# A nanobody against a Bacteroides PF05708 protein

The surface this nanobody covered was largely helical, with hydrophobic side chains set among charged ones and a stretch of strand and loop alongside. It belongs to a Bacteroides protein annotated as an orthopoxvirus protein of the PF05708 family, and the sequence may represent just one domain.

Target sequence: MDRGFLIKYGYFLFIIGCLFSCHELPCDCSVSEELLHEGDIVFRRGTGMASRMVLGLDRKGRYSHVGIVVRHRDRWKVVHAVPGEPDETGDEDFVKMEELGDFFAPDKAVSGALMRFRADSILACKAALKAIEIYNRHTPFDHSYNLKDTSKMYCTELIWFVYRWTGMGGMKQPDVELNIPGLSGTYLFPSDVAALDGLVLITNY

Starting nanobody: QVQLQESGGGLVQAGGSLRLSCAASGSLGDLSVMTWYRQAPGKQREWVATMVGNAPTDYASSVEGRFTLSRDNAKNTVYLQMNSLKPEDTAVYYCNLLRRDADYWGQGTQVTVSS

The two are predicted to dock like this:
Amino acid sequence: MDRGFLIKYGYFLFIIGCLFSCHELPCDCSVSEELLHEGDIVFRRGTGMASRMVLGLDRKGRYSHVGIVVRHRDRWKVVHAVPGEPDETGDEDFVKMEELGDFFAPDKAVSGALMRFRADSILACKAALKAIEIYNRHTPFDHSYNLKDTSKMYCTELIWFVYRWTGMGGMKQPDVELNIPGLSGTYLFPSDVAALDGLVLITNY
Amino acid sequence: QVQLQESGGGLVQAGGSLRLSCAASGSLGDLSVMTWYRQAPGKQREWVATMVGNAPTDYASSVEGRFTLSRDNAKNTVYLQMNSLKPEDTAVYYCNLLRRDADYWGQGTQVTVSS
């Protein structure tokens, strides 16, 4: 065998290995920007401790976290309320804004979805702008999960609040009663958001 | 580019009223967010009130029932009516316009409430 054949053969095997790795791994989680609209709701299934707790409590849920797609300074971003992901070590858990690639990073998401209300696109744009305002005022994450206190927010509460605030119809307050010592109360889970009337699936990840 | 000019600040006795104005150099539009913030000396900036188009106005709990946010689209101006003023309301008040392309800030106007 000449040197050219061994080089081509080695390069060929490398290409085949890359193709098999892509087919066997969870997702190409890249999101085509052509699919995005302002106010879209993104869902992810995480692997961390908070994700496992949410999935344990939301027994039929496929997703552990949600965010809202915004257009900010000519870039697509996700605004979301997430615990344990501060921008700097030692920072409080504020509502954050980040790239879709960071929201769906492989260490944050094993699967996801993009969903959209069929409602007026103007209401969705207003919801997205409200989400940016909530980010701009440094709204803390609501570790007590209190739906009545809008001075702090958790992930699903953010989505429900910005859309309800626009006056969008069909935004009844979903509530899941938990009767577990230390966790008793009314909660809004990612599966409750995914089941909202008028919300349609655009794509899975 | 949009420029914002605040006015209407001043000195007032506790229990009094002031009306702040924020005049924009261009159309406010339905897809923009108008927000008032305030900053007291030595404190962090505090959110006061927000409006988006004709959606319901959102107020901080410390001012709800006393402050009223309104807009005049013909004048491209937003107003903050402040009633029943307290010494704790003493601050520089800033107007912010958030749009899809950028956010814009005014220079601020001083409000001082004497006891």

Every structure here was predicted and every outcome rests on a computed interface score, with nothing confirmed by experiment. Residues are numbered sequentially along each chain, not by an antibody convention. Each round was compared with the baseline, the best design up to that point, and all substitutions were in the nanobody.

## CDR2 and CDR3 across the helical face

In round 1, Ala55→Ile + Arg100→Lys was predicted to be severely damaging. Ala55 in CDR2 had rested on the target's Trp165, while Arg100 in CDR3 had paired with Glu38 and lain against Leu129. The variant could not be placed reliably, so neither substitution could be singled out.

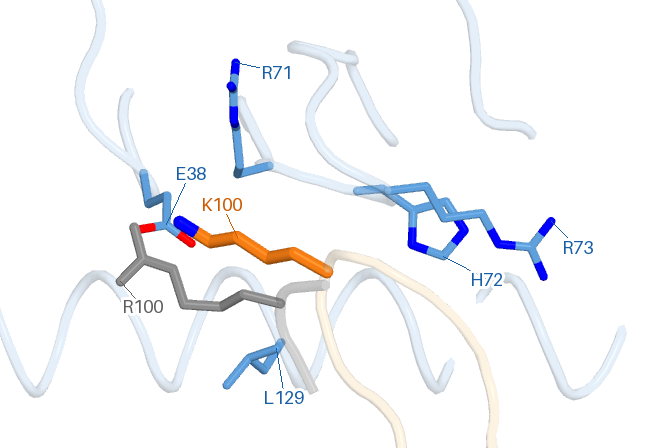
Arg100→Lys laid onto the earlier pose near Glu38, Arg73 and Leu129, with the old side chain gray, the new one orange and target residues blue. Dashes in these pictures mark polar contacts in a single prediction; the description keeps to bonds found in a majority of the models.

Asp58→Tyr, in round 2, sent computed binding sharply down. This CDR2 aspartate had formed salt bridges with the target's Lys130 and Arg137. No dependable pose remained, probably because a bulky neutral ring cannot replace a carboxylate between positive charges.

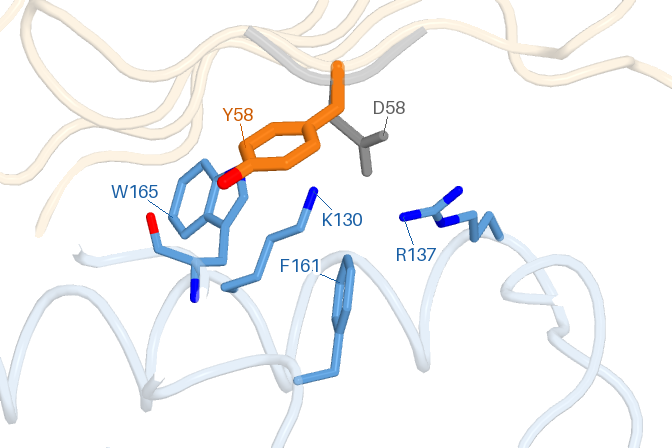
Asp58→Tyr laid onto the earlier pose beside target Lys130 and Arg137.

Round 3 brought Val52→Ser, which outperformed the baseline in silico and was kept. Valine had packed against the target's Lys126 and Trp165, whereas serine retained only the tryptophan. Losing a contact does not explain a gain, though a small polar side chain may sit more comfortably beside the lysine.

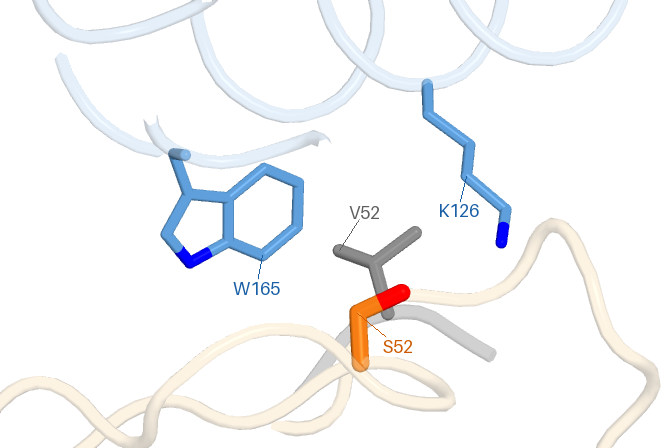
Val52→Ser with target Lys126 and Trp165.

Arg100→Pro + Asp101→Gly was predicted to be advantageous in round 4 and became the baseline. Position 100 traded its salt bridge with Glu38 for packing on the target's Cys125. Asp101 had made no steady contact, but Gly101 formed backbone-to-backbone hydrogen bonds with Arg71, Arg73 and Asp74. The nanobody's Asp103 also gained a hydrogen bond to His72 and its Tyr37 reached Asn136, although Pro56 lost its backbone bond to Trp165. Proline's rigidity and glycine's freedom may together have fitted CDR3 to the target's main chain.

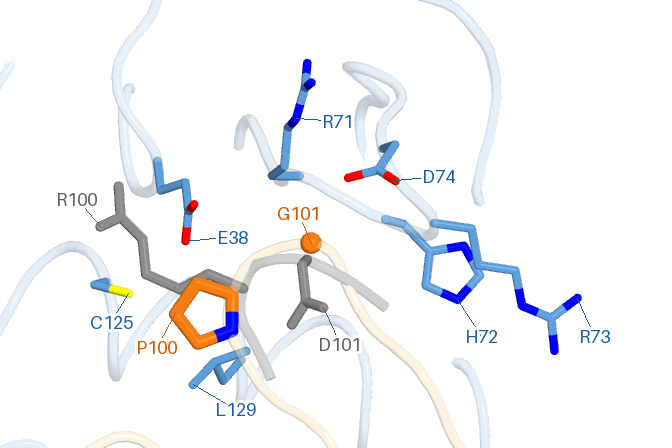
Arg100→Pro + Asp101→Gly near target Glu38, Arg71, Arg73, Asp74 and Cys125, with the old binder laid onto the new pose.

In round 5, Ser52→Leu + Pro100→Arg was inferior by the score. Leucine regained packing on Lys126, arginine recovered Glu38, and Asp103 paired with the target's Arg73. However, hydrogen bonds from the nanobody's Arg45 to the Asn136 backbone and from Asp103 to His72 disappeared. Restored salt bridges were not enough to carry this pair.

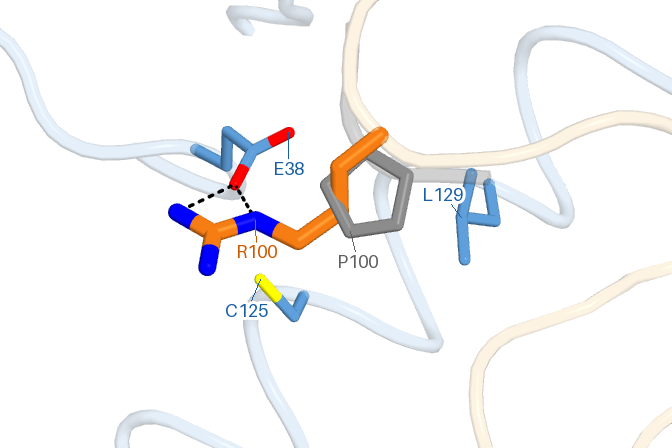
Pro100→Arg with target Glu38, Cys125 and Leu129.

## CDR1 and the flanks of the site

Computed binding went up with Leu31→Ile + Ser32→Asp in round 6, and both were carried forward. Isoleucine lay against the target's Lys126 as leucine had, and position 32 had no steady partner before or after. Elsewhere, the Pro56 backbone bond to Trp165 returned and Asp103 paired with Arg73, suggesting an indirect effect on how the nanobody sat.

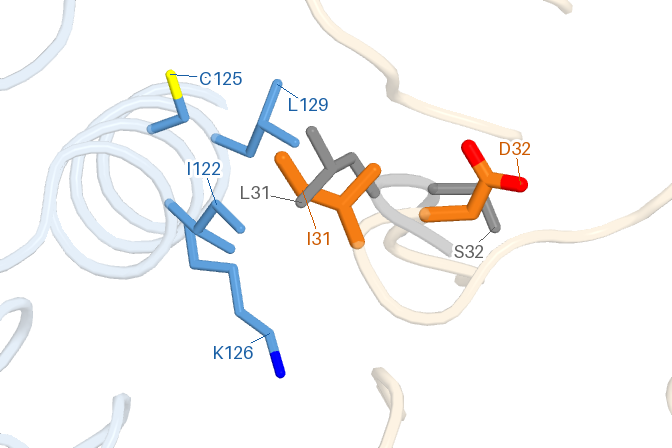
Leu31→Ile + Ser32→Asp near target Cys125, Lys126 and Leu129.

Round 7's Gly29→Ser + Pro100→Thr was predicted to be tolerated, but offered no advantage and was not kept. Position 29 stayed clear of the target. Proline had by now only grazed Glu38 and Leu129, while threonine hydrogen-bonded to Glu38 and packed against it and Arg71. Position 100 therefore seemed to allow more than one solution.

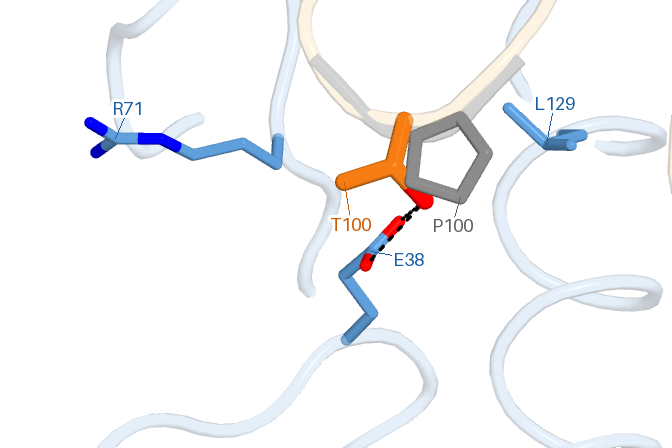
Pro100→Thr with target Glu38, Arg71 and Leu129.

## Around Leu129, Glu133 and Trp165

Asn54→Phe + Leu98→Asn underperformed badly in silico in round 8, leaving no trustworthy pose. Asn54 in CDR2 had only brushed Lys126, but Leu98 in CDR3 had nestled against the target's Leu129, Ile132 and Glu133. A polar amide would plausibly suit that largely hydrophobic patch poorly, although the phenylalanine may also have contributed.

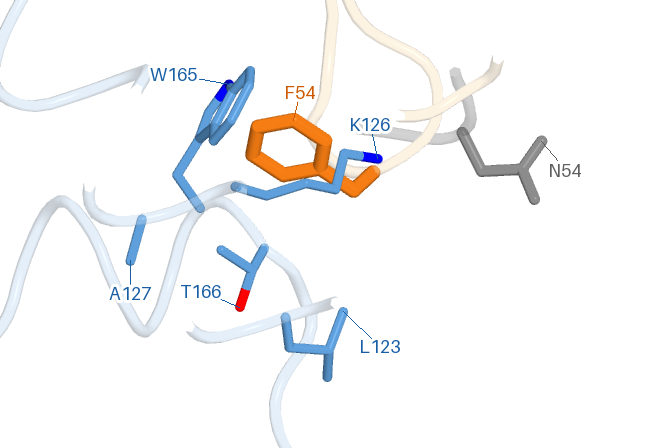
Asn54→Phe laid onto the earlier pose near target Lys126, Trp165 and Thr166.

Round 9 combined Asp58→Lys + Leu98→Ile and was far inferior by the score. The binding mode was again uncertain. Lysine would relieve the aspartate's proximity to the target's Glu133, but would set a positive charge against Lys130 and Arg137. That likely repulsion obscured whether isoleucine could serve at position 98.

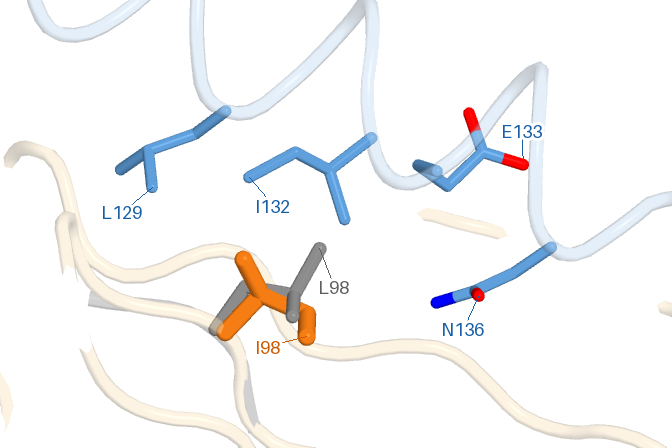
Leu98→Ile laid onto the earlier pose beside target Leu129, Ile132 and Glu133.

With Thr35→Arg + Asn54→Tyr in round 10, computed binding dropped steeply. The original residues, in CDR1 and CDR2, had made only glancing contact with the target's Glu133 and Lys126, respectively. The variant had no convincing placement, perhaps because one or both sites lacked room for a much larger side chain.

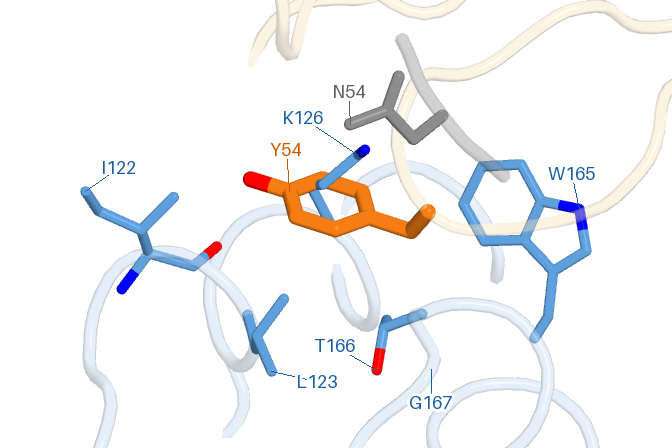
Asn54→Tyr laid onto the earlier pose near target Lys126, Trp165 and Thr166.

Asp58→Pro alone was predicted to be highly damaging in round 11, and the pose could not be resolved. Proline removed the charge that had engaged Lys130 and Arg137, and may have strained the backbone too. Loss of the carboxylate was what it shared with tyrosine and lysine at this position.

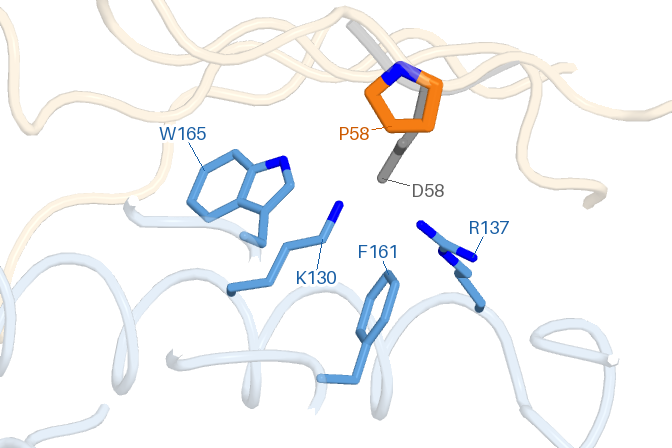
Asp58→Pro laid onto the earlier pose beside target Lys130 and Arg137.

## The rim from Lys126 to Arg73

In round 12, Asp30→Leu + Ile31→Thr underperformed by a wide margin in silico. Position 30 still skimmed the target's Lys126 and position 31 still packed against it, so the contacts did not explain the fall. Losing a negative charge near the lysine, or hydrophobic bulk against its aliphatic stem, might have mattered.

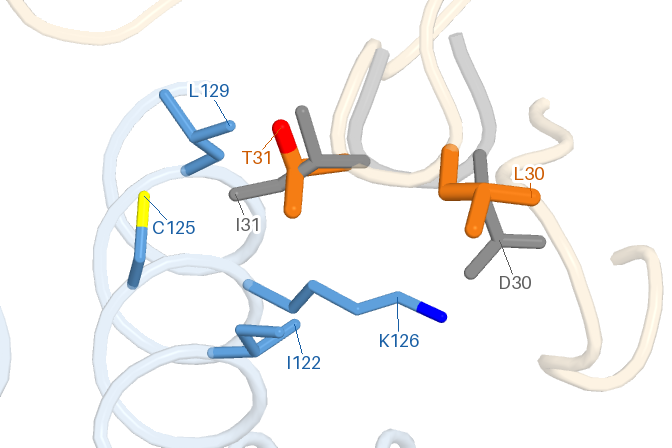
Asp30→Leu + Ile31→Thr near target Cys125, Lys126 and Leu129.

Computed binding went down in round 13 with Pro56→Phe + Asn96→Asp. Phenylalanine lost proline's backbone bond to Trp165 and scarcely met the ring, while position 96 remained marginal to Asn136. The nanobody's Trp47–Glu133 hydrogen bond, Ala55–Trp165 packing and Asp58–Lys130 salt bridge also went. New contacts with the target's Leu129, Asn136 and His138 apparently did not compensate.

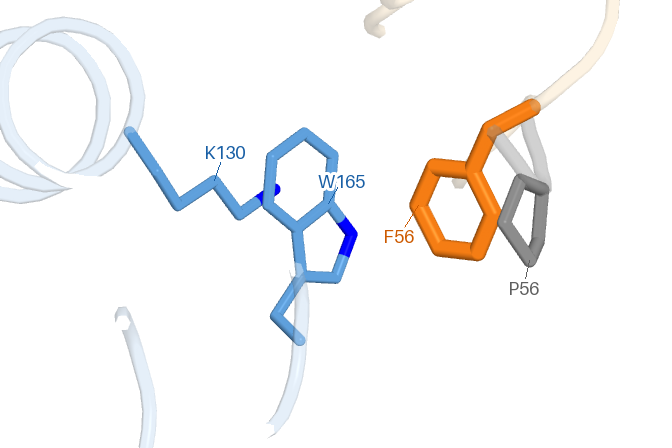
Pro56→Phe near target Lys130 and Trp165, with the old binder laid onto the new pose.

Gly101→Glu + Asp103→Glu left computed binding essentially level in round 14, and the baseline stood. Gly101 had only lightly touched the target in this baseline, and glutamate brought like charge close to Glu38 and Asp74. Position 103 exchanged His72 and Arg73 for a hydrogen bond to Asn136, while Ser52 gained hydrogen bonds to Lys126. Gains and repulsion may have cancelled.

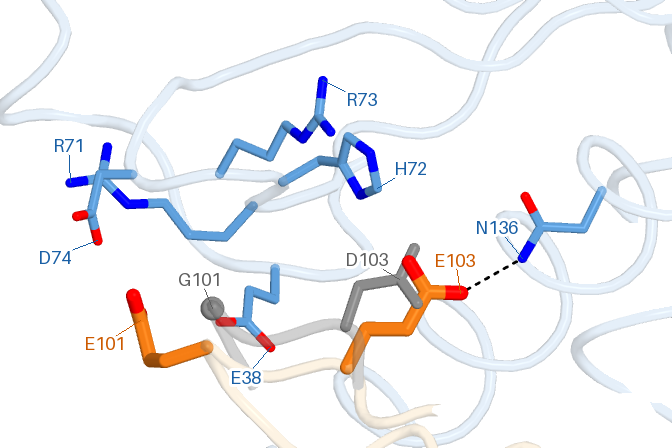
Gly101→Glu + Asp103→Glu with target Glu38, His72, Arg73, Asp74 and Asn136.

Round 15 paired Ala55→Ile + Asp103→Glu, which was superior by the score and became the baseline. Isoleucine extended alanine's packing on Trp165 to the target's Thr166. The longer acid at 103 gave up Arg73 but hydrogen-bonded to both His72 and Asn136. The nanobody's Thr35 and Trp47 gained packing on Glu133, and Tyr37 on Arg137, while Thr50 lost its packing on Glu133 and Pro56 its backbone bond. The credit could not be divided, but Ile55, also present in round 1, was acceptable in this setting.

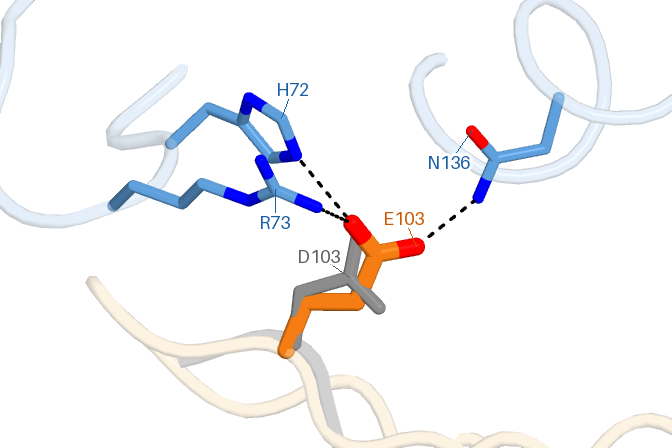
Asp103→Glu with target His72, Arg73 and Asn136.

## The helical face and its margins

Ile55→Met + Leu98→Tyr was predicted to be strongly damaging in round 16. Both new residues kept their predecessors' partners, and tyrosine even added a hydrogen bond to the target's Asn136. Yet Thr35 lost its packing on Glu133, Ser52 its packing on Lys126, and Gly101 its backbone bond to Arg71. The larger ring may have wedged the surfaces apart, though methionine could share the blame.

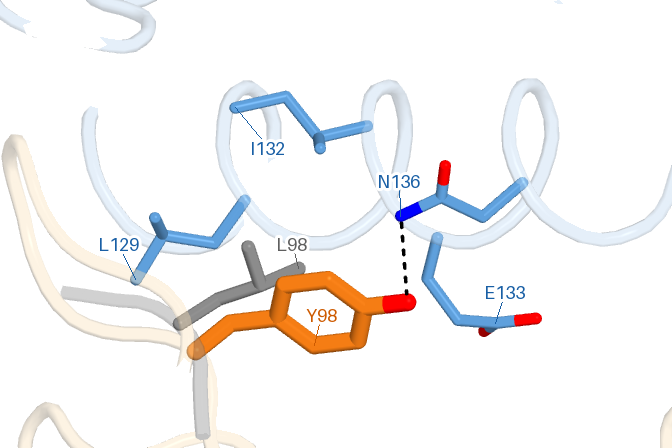
Leu98→Tyr with target Leu129, Ile132, Glu133 and Asn136.

In round 17, Gly29→Ser + Ala102→Leu was about equal by the score and was not adopted. Position 29 again made no steady contact, and leucine lost alanine's faint touch on the target's Arg73. Both sites appeared peripheral.

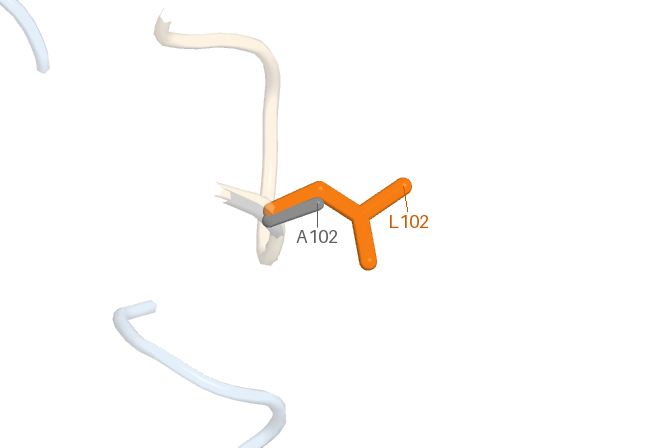
Ala102→Leu, with no target residue close enough to be drawn.

Ile31→Gln + Thr35→Leu, in round 18, drove computed binding far down. Ile31 had packed against the target's Cys125 and Lys126, and Thr35 against Glu133. With no credible pose to inspect, added polarity at 31 and added bulk at 35 both remained possible causes.

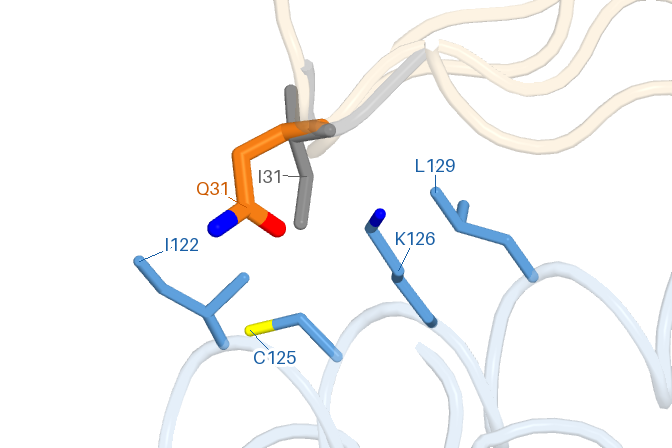
Ile31→Gln laid onto the earlier pose near target Cys125, Lys126 and Leu129.

## What this surface asks of a binder

The best design came from round 15 and carried Leu31→Ile + Ser32→Asp + Val52→Ser + Ala55→Ile + Arg100→Pro + Asp101→Gly + Asp103→Glu. It was far superior to the start by the score, with a confidently predicted interface.

Final nanobody: QVQLQESGGGLVQAGGSLRLSCAASGSLGDIDVMTWYRQAPGKQREWVATMSGNIPTDYASSVEGRFTLSRDNAKNTVYLQMNSLKPEDTAVYYCNLLRPGAEYWGQGTQVTVSS

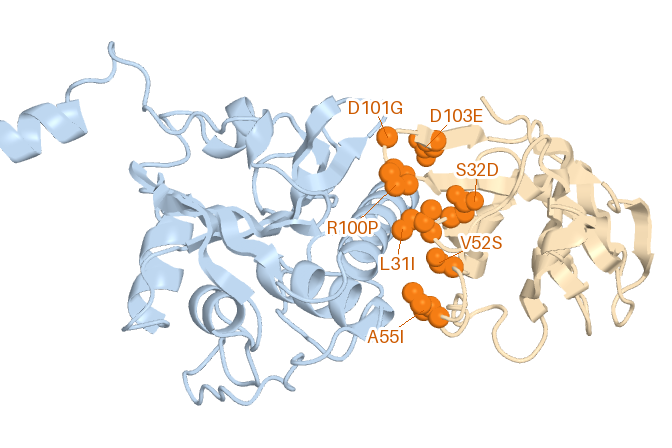
The final complex, with the target pale blue, the binder pale orange and side chains that differ from the start as orange spheres.

The predictions most clearly favored aspartate at nanobody position 58, facing the target's Lys130 and Arg137. They also favored moderately sized aliphatic side chains: Leu98 on Leu129 and Ile132, Ile31 on Cys125 and Lys126, and Ile55 on Trp165 and Thr166. Those preferences came from paired substitutions and were less certain.

Among polar contacts, the modelled interface had the nanobody's Trp47 and Thr50 hydrogen-bonding to Glu133, with Asp30 and a small Ser52 engaging Lys126. In CDR3, the predictions favored Pro100 and Gly101, whose backbone met the target's Arg71, Arg73 and Asp74, with Glu103 spanning His72 and Asn136.

They argued against removing the charge at 58 and, more tentatively, against larger residues at 35 or 54 and polar ones at 31 or 98. A new salt bridge or hydrogen bond did not by itself raise predicted binding when contacts elsewhere were lost.